Q: The target is a Lon N-terminal domain-containing protein from Shewanella: MKDYLVVNVDDIRTNFFAKRLPVMPLPLAILPGGIQRLKIFEPKYLSMIKVAIEGEGFVVCLHKKDSPYSSSNWGVWVKIIDFNLGEGSILLIDIQALTMVKLNTVERDACGLLTAALTPIQHWGFREISAETRELVESLREIFKSHISLRELYKKTHFYDANWVCARFIEVLPLSLNEKEKFIFDYSFDQIEGFLHTLIQGTVKNS

The starting binder is a nanobody: QVQLQESGGGLVQPGGSLRLSCAASGTTLGLLPMGWYRQAPGKERELVASILSAELIKYAESVEGRFTISRDNVKNTLYLQMNSLKPEDTAMYYCRDDLGRSWGQGTQVTVSS

Structure prediction before any mutation:
């Protein structure tokens, strides 16, 4: 149950308020417990990875074209958990999302990398599987079964945690980043569960 | 331009140990993934071990448990500790800066009775 970070608020207050991390805006949403594979080819991001490996990881936030620094005001603290070389010696990294954070002060450092001061965000906690969640679990298992890329990323899964299940759905469903952001911040867990059920029913009927 | 120089090869009996070193120069401190490769006579070069950080390391299945890769970013040096050597480990060993595609000149390891 503790394979991903469950953050104690008191520990966060003592550990985060003085810390700055590199920030990488991306056109994707990732939530705690999620794993993503990234292709890294730009020198800017190779420099960021060097800093992140020597430090405490980095933050992935949403790319927002019209915002300052083209970044959302929140993101997820991630650590690099694996690497590979892709075709043409392109670095592939697998990142695991640990904790949601608010970006309080975004700055560009001397190397041109974005950095931010961080405050942890409390998000959904552990939730037991209910009768309503069982259908989502079965659907997610089928998605993982049919998509080798997902199976390869997740050496451990947490189908016993309804939060983990719903988060994985939000990450993989073909929703706009704005829609995903609303699911993350504007709705209760029960509302999210209901919406995901509706989306899954629609996807199954259309396939 | 990165220059890589391997050392530490030699002749050793089966079950023995060697430690290879690769000194890097050319102002590219903090090179991301580096690796050790080997090439036996008549065979293609193969990956032995690769490192991104102290906690992100990969080994070929044939050497896992026997070999240990490490990197000292201060000294800009890559290491390969080779224990429990077998005749099948006989090869020219190369270090590589994987992103820059730079190779060293190699150091010979020979395991024979």
């Amino acid at each position: 149950m503790k394979d991903y970070l469950v953050v104690n608020v008191d520990d966060i207050r003592t550990n985060f308020f003085a810390k700055r991390l590199p920030v990488m805006p991306l056109p994707l949403a990732i939530l705690p417990g999620g794993i993503q594979r990234l292709k890294i080819f730009e020198p800017k991001y190779l420099s960021m990875i060097k800093v992140a490996i020597e430090g405490e990881g980095f933050v992935v936030c949403l790319h927002k074209k019209d915002s300052p620094y083209s970044s959302s005001n929140w993101g997820v603290w991630v650590k690099i958990i694996d690497f590979n070389l892709g075709e043409g010696s392109i670095l592939l990294i697998d990142i695991q999302a640990l904790t949601m954070v608010k970006l309080n002060t975004v700055e560009r450092d001397a190397c041109g990398l974005l950095t931010a001061a961080l405050t942890p965000i409390q998000h959904w906690g552990f939730r037991e599987i209910s009768a309503e969640t069982r259908e989502l679990v079965e659907s997610l298992r089928e998605i993982f079964k049919s998509h080798i890329s997902l199976r390869e990323l997740y050496k451990k899964t947490h189908f016993y945690d309804a939060n983990w299940v719903c988060a994985r759905f939000i990450e993989v469903l073909p929703l706009s980043l704005n829609e995903k952001e609303k699911f993350i911040f504007d709705y209760s867990f029960d509302q999210i569960e209901g919406f995901l059920h509706t989306l899954i029913q629609g996807t199954v009927k259309n396939s | 331009q990165v220059q890589l120089q391997e050392s530490g090869g030699g002749l050793v009996q089966p079950g023995g140990s060697l430690r290879l070193s690769c000194a890097a120069s050319g102002t590219t401190l903090g090179l991301l993934p580096m690796g050790w490769y080997r090439q036996a006579p008549g065979k293609e070069r193969e990956l032995v071990a690769s490192i991104l950080s102290a906690e992100l390391i990969k080994y070929a299945e044939s050497v896992e448990g026997r070999f240990t890769i490490s990197r000292d970013n201060v000294k800009n040096t890559l290491y390969l500790q080779m224990n429990s050597l077998k005749p099948e480990d006989t090869a020219m060993y190369y270090c590589r800066d994987d992103l820059g595609r730079s190779w060293g000149q190699g150091t010979q390891v020979t395991v024979s009775s």

Where do they meet?

A: At a largely hydrophobic site on the target, spanning helical residues including L46, K50 and I53 and strand residues including I80, F83, L85 and L91. Numbering is sequential along each chain, with no antibody scheme. All structures and outcomes here are computed predictions, untested by experiment.

Q: Binder L32 in CDR1 touches target L46 and K50, and L52 in CDR2 touches target I53 and F83. How does L32->I with L52->Q rank against the start?

A: Far below it in predicted binding, with no reliable pose. Putting polar glutamine against hydrophobic residues may be costly, but neither substitution is isolated.

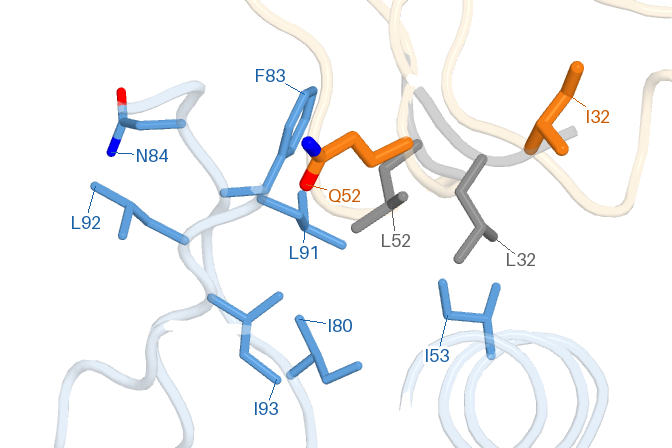
L32->I and L52->Q overlaid on the earlier pose near target I53 and F83, with old side chains gray, new ones orange and target residues blue. In every panel, a dashed line is a polar contact in that particular model; only those that persist from model to model count as bonds in the text.

Q: Is L52->F alone, beside target I53 and F83, a gain or a loss?

A: A large predicted loss. The binder cannot be placed confidently; perhaps a rigid ring does not fit where leucine does.

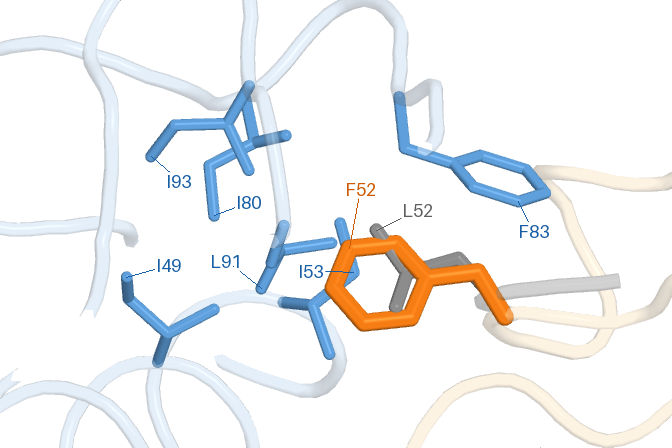
L52->F near target I53 and F83.

Q: Binder L56 in CDR2 lies against target I80, I81 and F83. Would L56->F bind less well?

A: Yes, far less well, by prediction. No dependable pose emerges, and the ring may be too bulky for this strand surface.

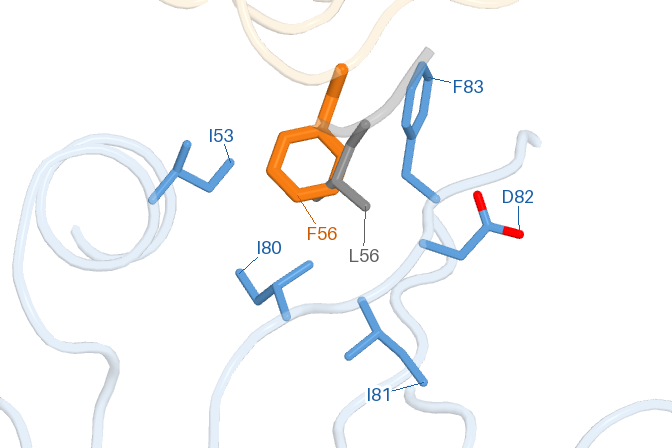
L56->F beside target I80, I81 and F83.

Q: Would L32->Y, next to target L46 and K50, destabilise the complex?

A: No, predicted stability stays about the same, so leucine is kept. Tyrosine still touches target L46 but not K50, suggesting some latitude here.

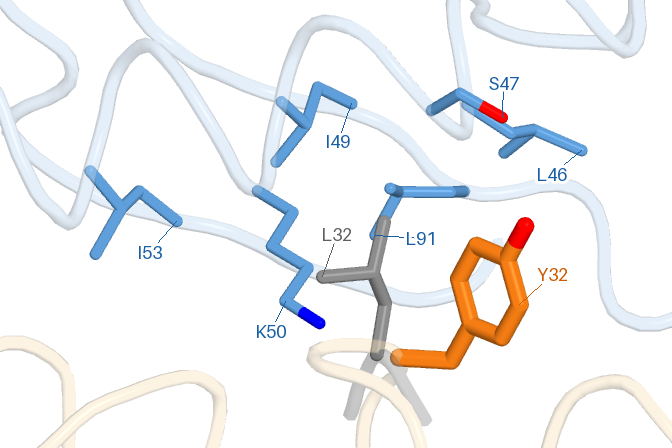
L32->Y near target L46 and K50.

Q: Binder L99 in CDR3 contacts target L46 and L91. Where does L99->H rank when paired with L52->F?

A: Far below the start in predicted binding, without a trustworthy pose. L52->F alone is already a large loss, so histidine's effect is unclear.

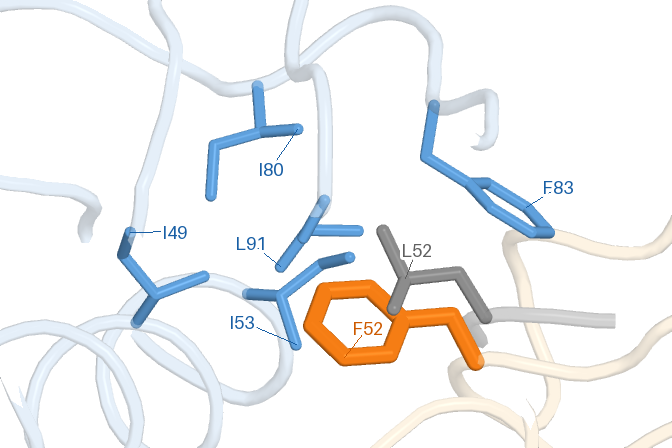
L52->F from the paired variant, near target I53, F83 and L91.

Q: Binder S50 in CDR2 rests on target F83. Is S50->G a gain or a loss?

A: A large computed loss, leaving the pose uncertain. Glycine removes the side chain and may loosen the backbone supporting CDR2.

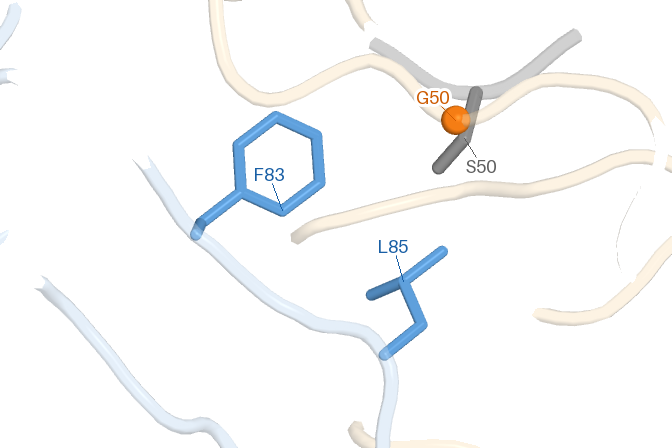
S50->G beside target F83 and L85.

Q: Binder S53 in CDR2 touches target I53. Would S53->N weaken binding?

A: Yes, predicted binding falls sharply. There is no reliable pose to inspect, but a larger polar amide may sit badly against isoleucine.

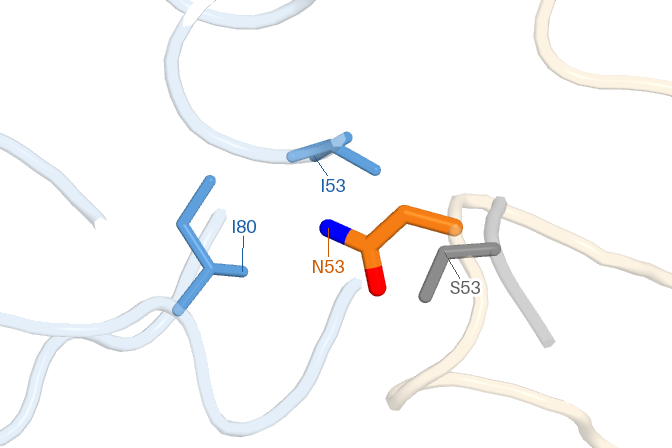
S53->N overlaid on the earlier pose near target I53 and I80.

Q: Would L56->I, against target I80, I81 and F83, destabilise the complex?

A: Yes, that is the prediction, and the placement becomes uncertain. Isoleucine matches leucine's size but branches nearer the backbone, so, as with phenylalanine, shape probably matters.

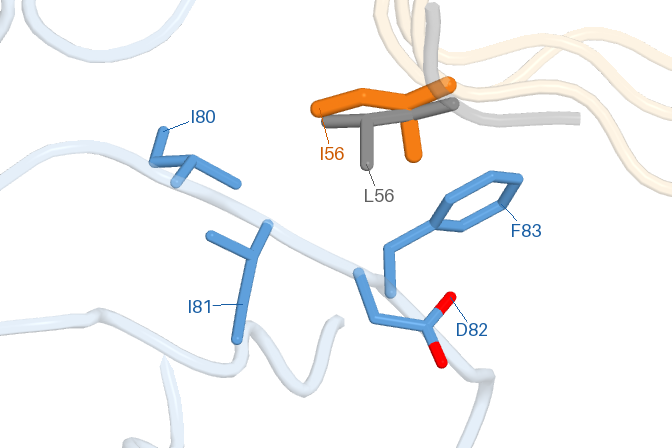
L56->I beside target I80, I81 and F83.

Q: How does S50->F rank, at the contact with target F83?

A: Far below the start in modelled binding, with no convincing pose. Since glycine also loses, this position seems to suit a small side chain.

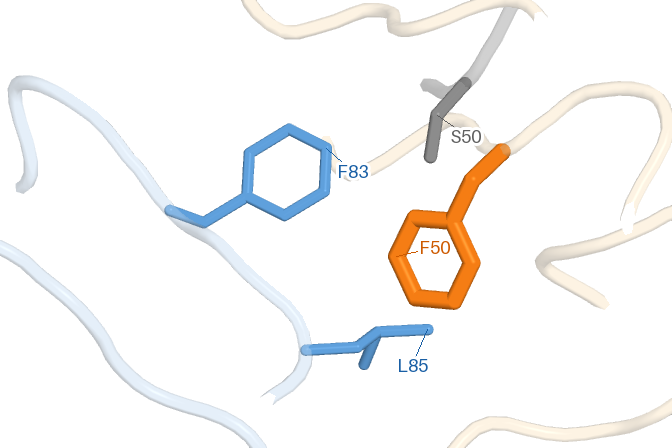
S50->F beside target F83 and L85.

Q: Binder L29 in CDR1 only grazes target K50. Is L29->W a gain or a loss?

A: A predicted gain, making this variant the incumbent, the best so far. W29 lies against target P43 and L46, and a backbone hydrogen bond links it to target K50. The broad indole probably reaches surface that leucine misses.

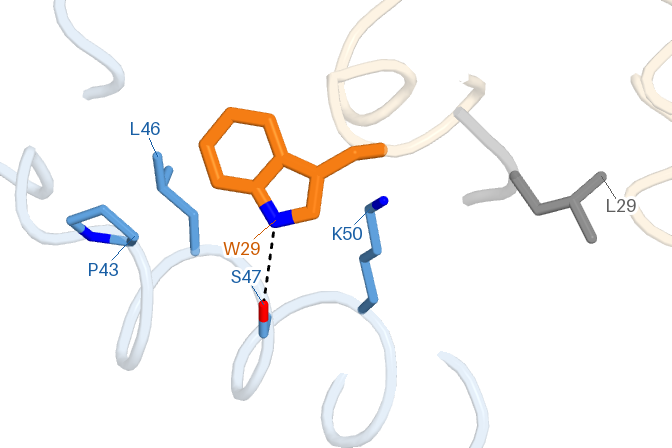
L29->W near target P43, L46 and K50, with the old binder overlaid on the new pose.

Q: In that incumbent, L32 touches target L46 and K50, and L99 touches target L91. Would L32->F with L99->S bind less well?

A: Yes, predicted binding is far weaker. F32 meets target I49, K50 and I53, while S99 has no lasting contact. Binder P33 replaces D98 against target L85, and binder K58 gains a hydrogen bond to target N84. Losing leucine's hydrophobic contact with target L91 may hurt, though either substitution could be responsible.

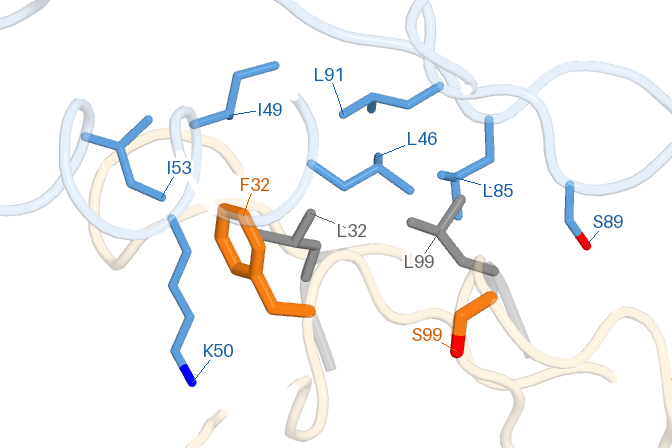
L32->F and L99->S near target I49, K50, I53 and L91.

Q: Binder P33 in CDR1 contacts target F83 and L91, while I57 in CDR2 just brushes that F83. Would P33->L with I57->V destabilise the complex?

A: No, it is predicted to be stabilised, and both join W29 in the incumbent. L33 covers target F83 and L85, while V57 stays marginal. Binder K58 gains a hydrogen bond to target N84, and binder L32 leaves target L46. Leucine may suit the hydrophobic strand face better, but the credit belongs to the pair.

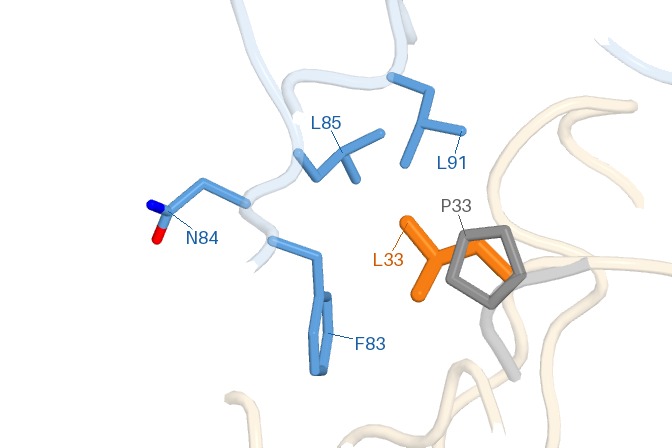
P33->L near target F83, L85 and L91.

Q: With L33 now on target F83 and L85, how does L33->Y rank?

A: Below the incumbent in predicted binding. Tyrosine adds contacts with target N84 and L91 and a hydrogen bond to the target's L85 backbone. Binder L32 and L52 gain helix contacts, but W29 and L31 lose their backbone hydrogen bonds to target K50, and L56 leaves target I81. The ring may shift the binder out of its favored position.

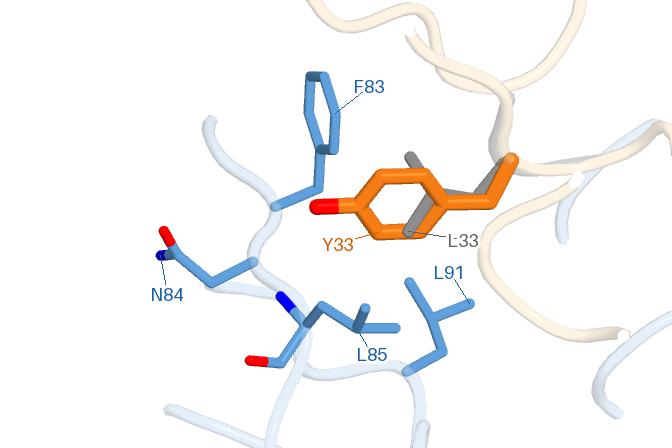
L33->Y near target F83, N84, L85 and L91.

Q: Binder R101 in CDR3 touches and hydrogen-bonds to target S89. Is R101->L with L33->I a gain or a loss?

A: A predicted loss. I33 touches target F83, L85 and L91, but L101 hardly reaches target S89. Binder N73 gains a hydrogen bond to target E54, while K58 and D98 lose theirs to target N84 and S89, respectively. Leucine's inability to form side-chain hydrogen bonds may contribute, though the substitutions cannot be separated.

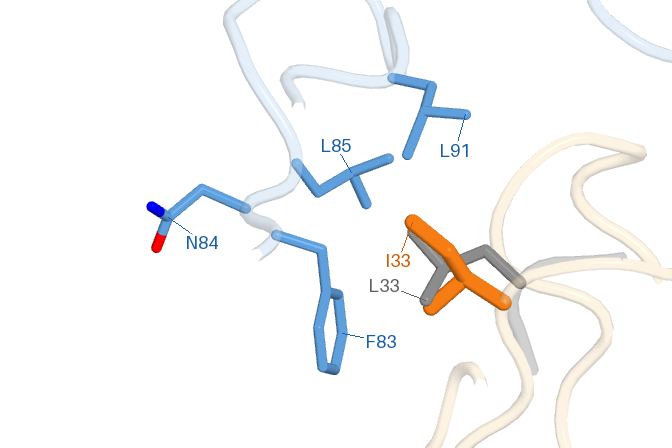
L33->I near target F83, L85 and L91.

Q: Would L33->W, over target F83 and L85, bind less well than the incumbent?

A: Yes, it is expected to bind far less well. Tryptophan also reaches target I90 and L91, and binder L99 gains target L46. However, binder L32 leaves target I49, and L31 and K58 lose hydrogen bonds to target K50 and F83, respectively. As with tyrosine, bulk seems to disturb neighboring interactions.

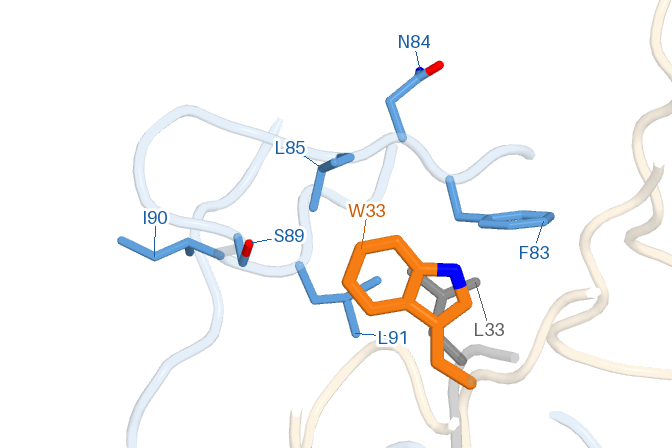
L33->W near target F83, L85, I90 and L91.

Q: Binder L32 now sits against target I49 and K50. Would L32->F alone destabilise the complex?

A: Yes, greatly, in the prediction. F32 meets target L46, K50 and L91, and binder L31 loses its backbone hydrogen bond to K50. The loop may be displaced, but tyrosine is tolerated in the starting design, so ring size alone does not explain it.

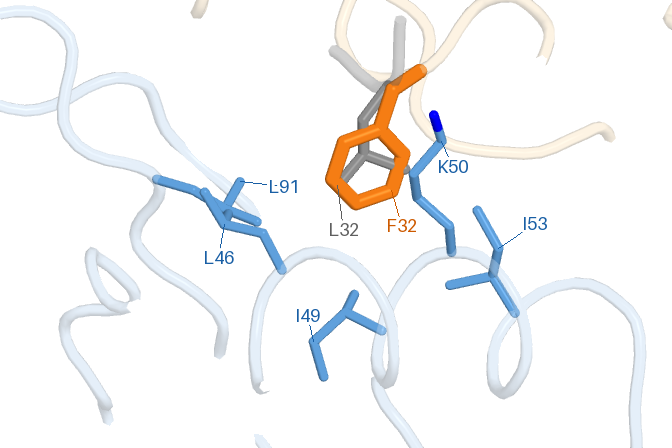
L32->F near target L46, I49, K50 and L91.

Q: How does R101->E rank, at the hydrogen bond with target S89?

A: Above the incumbent in predicted binding, so it is carried forward. Glutamate keeps both the contact and the hydrogen bond with target S89. Binder L33 gains target L91, and framework N73 hydrogen-bonds to target E54. A shorter polar side chain may let the binder settle differently; the contacts reveal no role for the charge reversal.

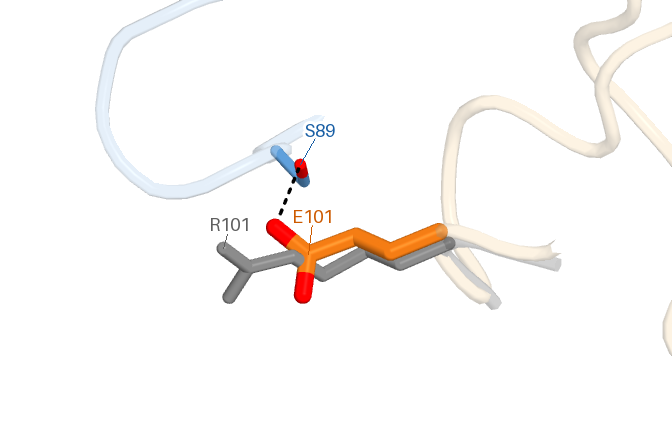
R101->E beside target S89.

Q: Binder K58 in CDR2 forms a salt bridge with target D82, leans on F83, and hydrogen-bonds to N84 and the F83 backbone. Binder L52 still touches target I53 and F83. Is L52->M with K58->T a gain or a loss?

A: A large predicted loss, with no reliable pose. Short, neutral threonine cannot form the salt bridge, and methionine may fit less snugly, but their shares are unknown.

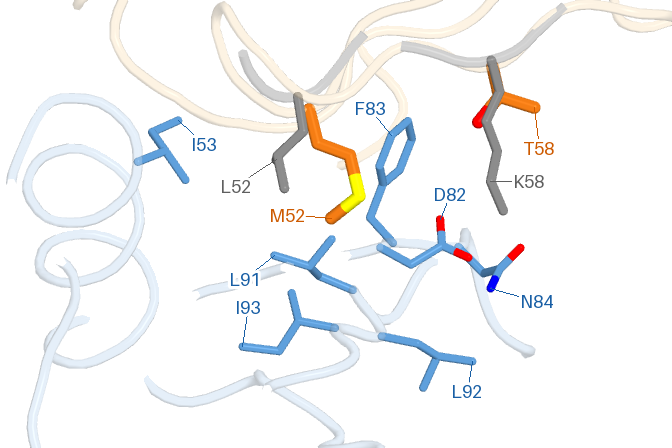
L52->M and K58->T overlaid on the earlier pose near target I53, D82, F83 and N84.

Q: Which design is best overall?

A: The one carrying L29->W, P33->L, I57->V and R101->E, with a confident modelled interface and far better predicted binding than the start: QVQLQESGGGLVQPGGSLRLSCAASGTTWGLLLMGWYRQAPGKERELVASILSAELVKYAESVEGRFTISRDNVKNTLYLQMNSLKPEDTAMYYCRDDLGESWGQGTQVTVSS

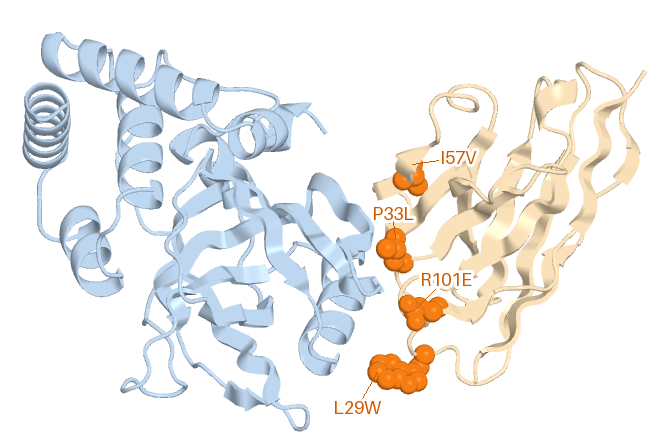
The final complex, with the target pale blue, the binder pale orange and side chains that differ from the start as orange spheres.

Q: What does this target want from a binder?

A: The predictions favor moderately sized hydrophobic side chains around target F83: leucines at binder positions 33, 52 and 56, with small serines at 50 and 53. Binder L32 and L99 extend that cover to target I49 and L91. Tryptophan is favored at binder position 29, although in the final design its contact, like that of L31, is a backbone hydrogen bond to target K50.

The favored polar arrangement keeps binder K58 against target D82 and N84, N73 against target E54, and D98 and E101 against target S89.

The predictions disfavor aromatic rings at binder position 33, phenylalanine at 32, 50, 52 or 56, glycine at 50, asparagine at 53 and isoleucine at 56. Extra contact appears not to pay when it costs the surrounding hydrogen bonds.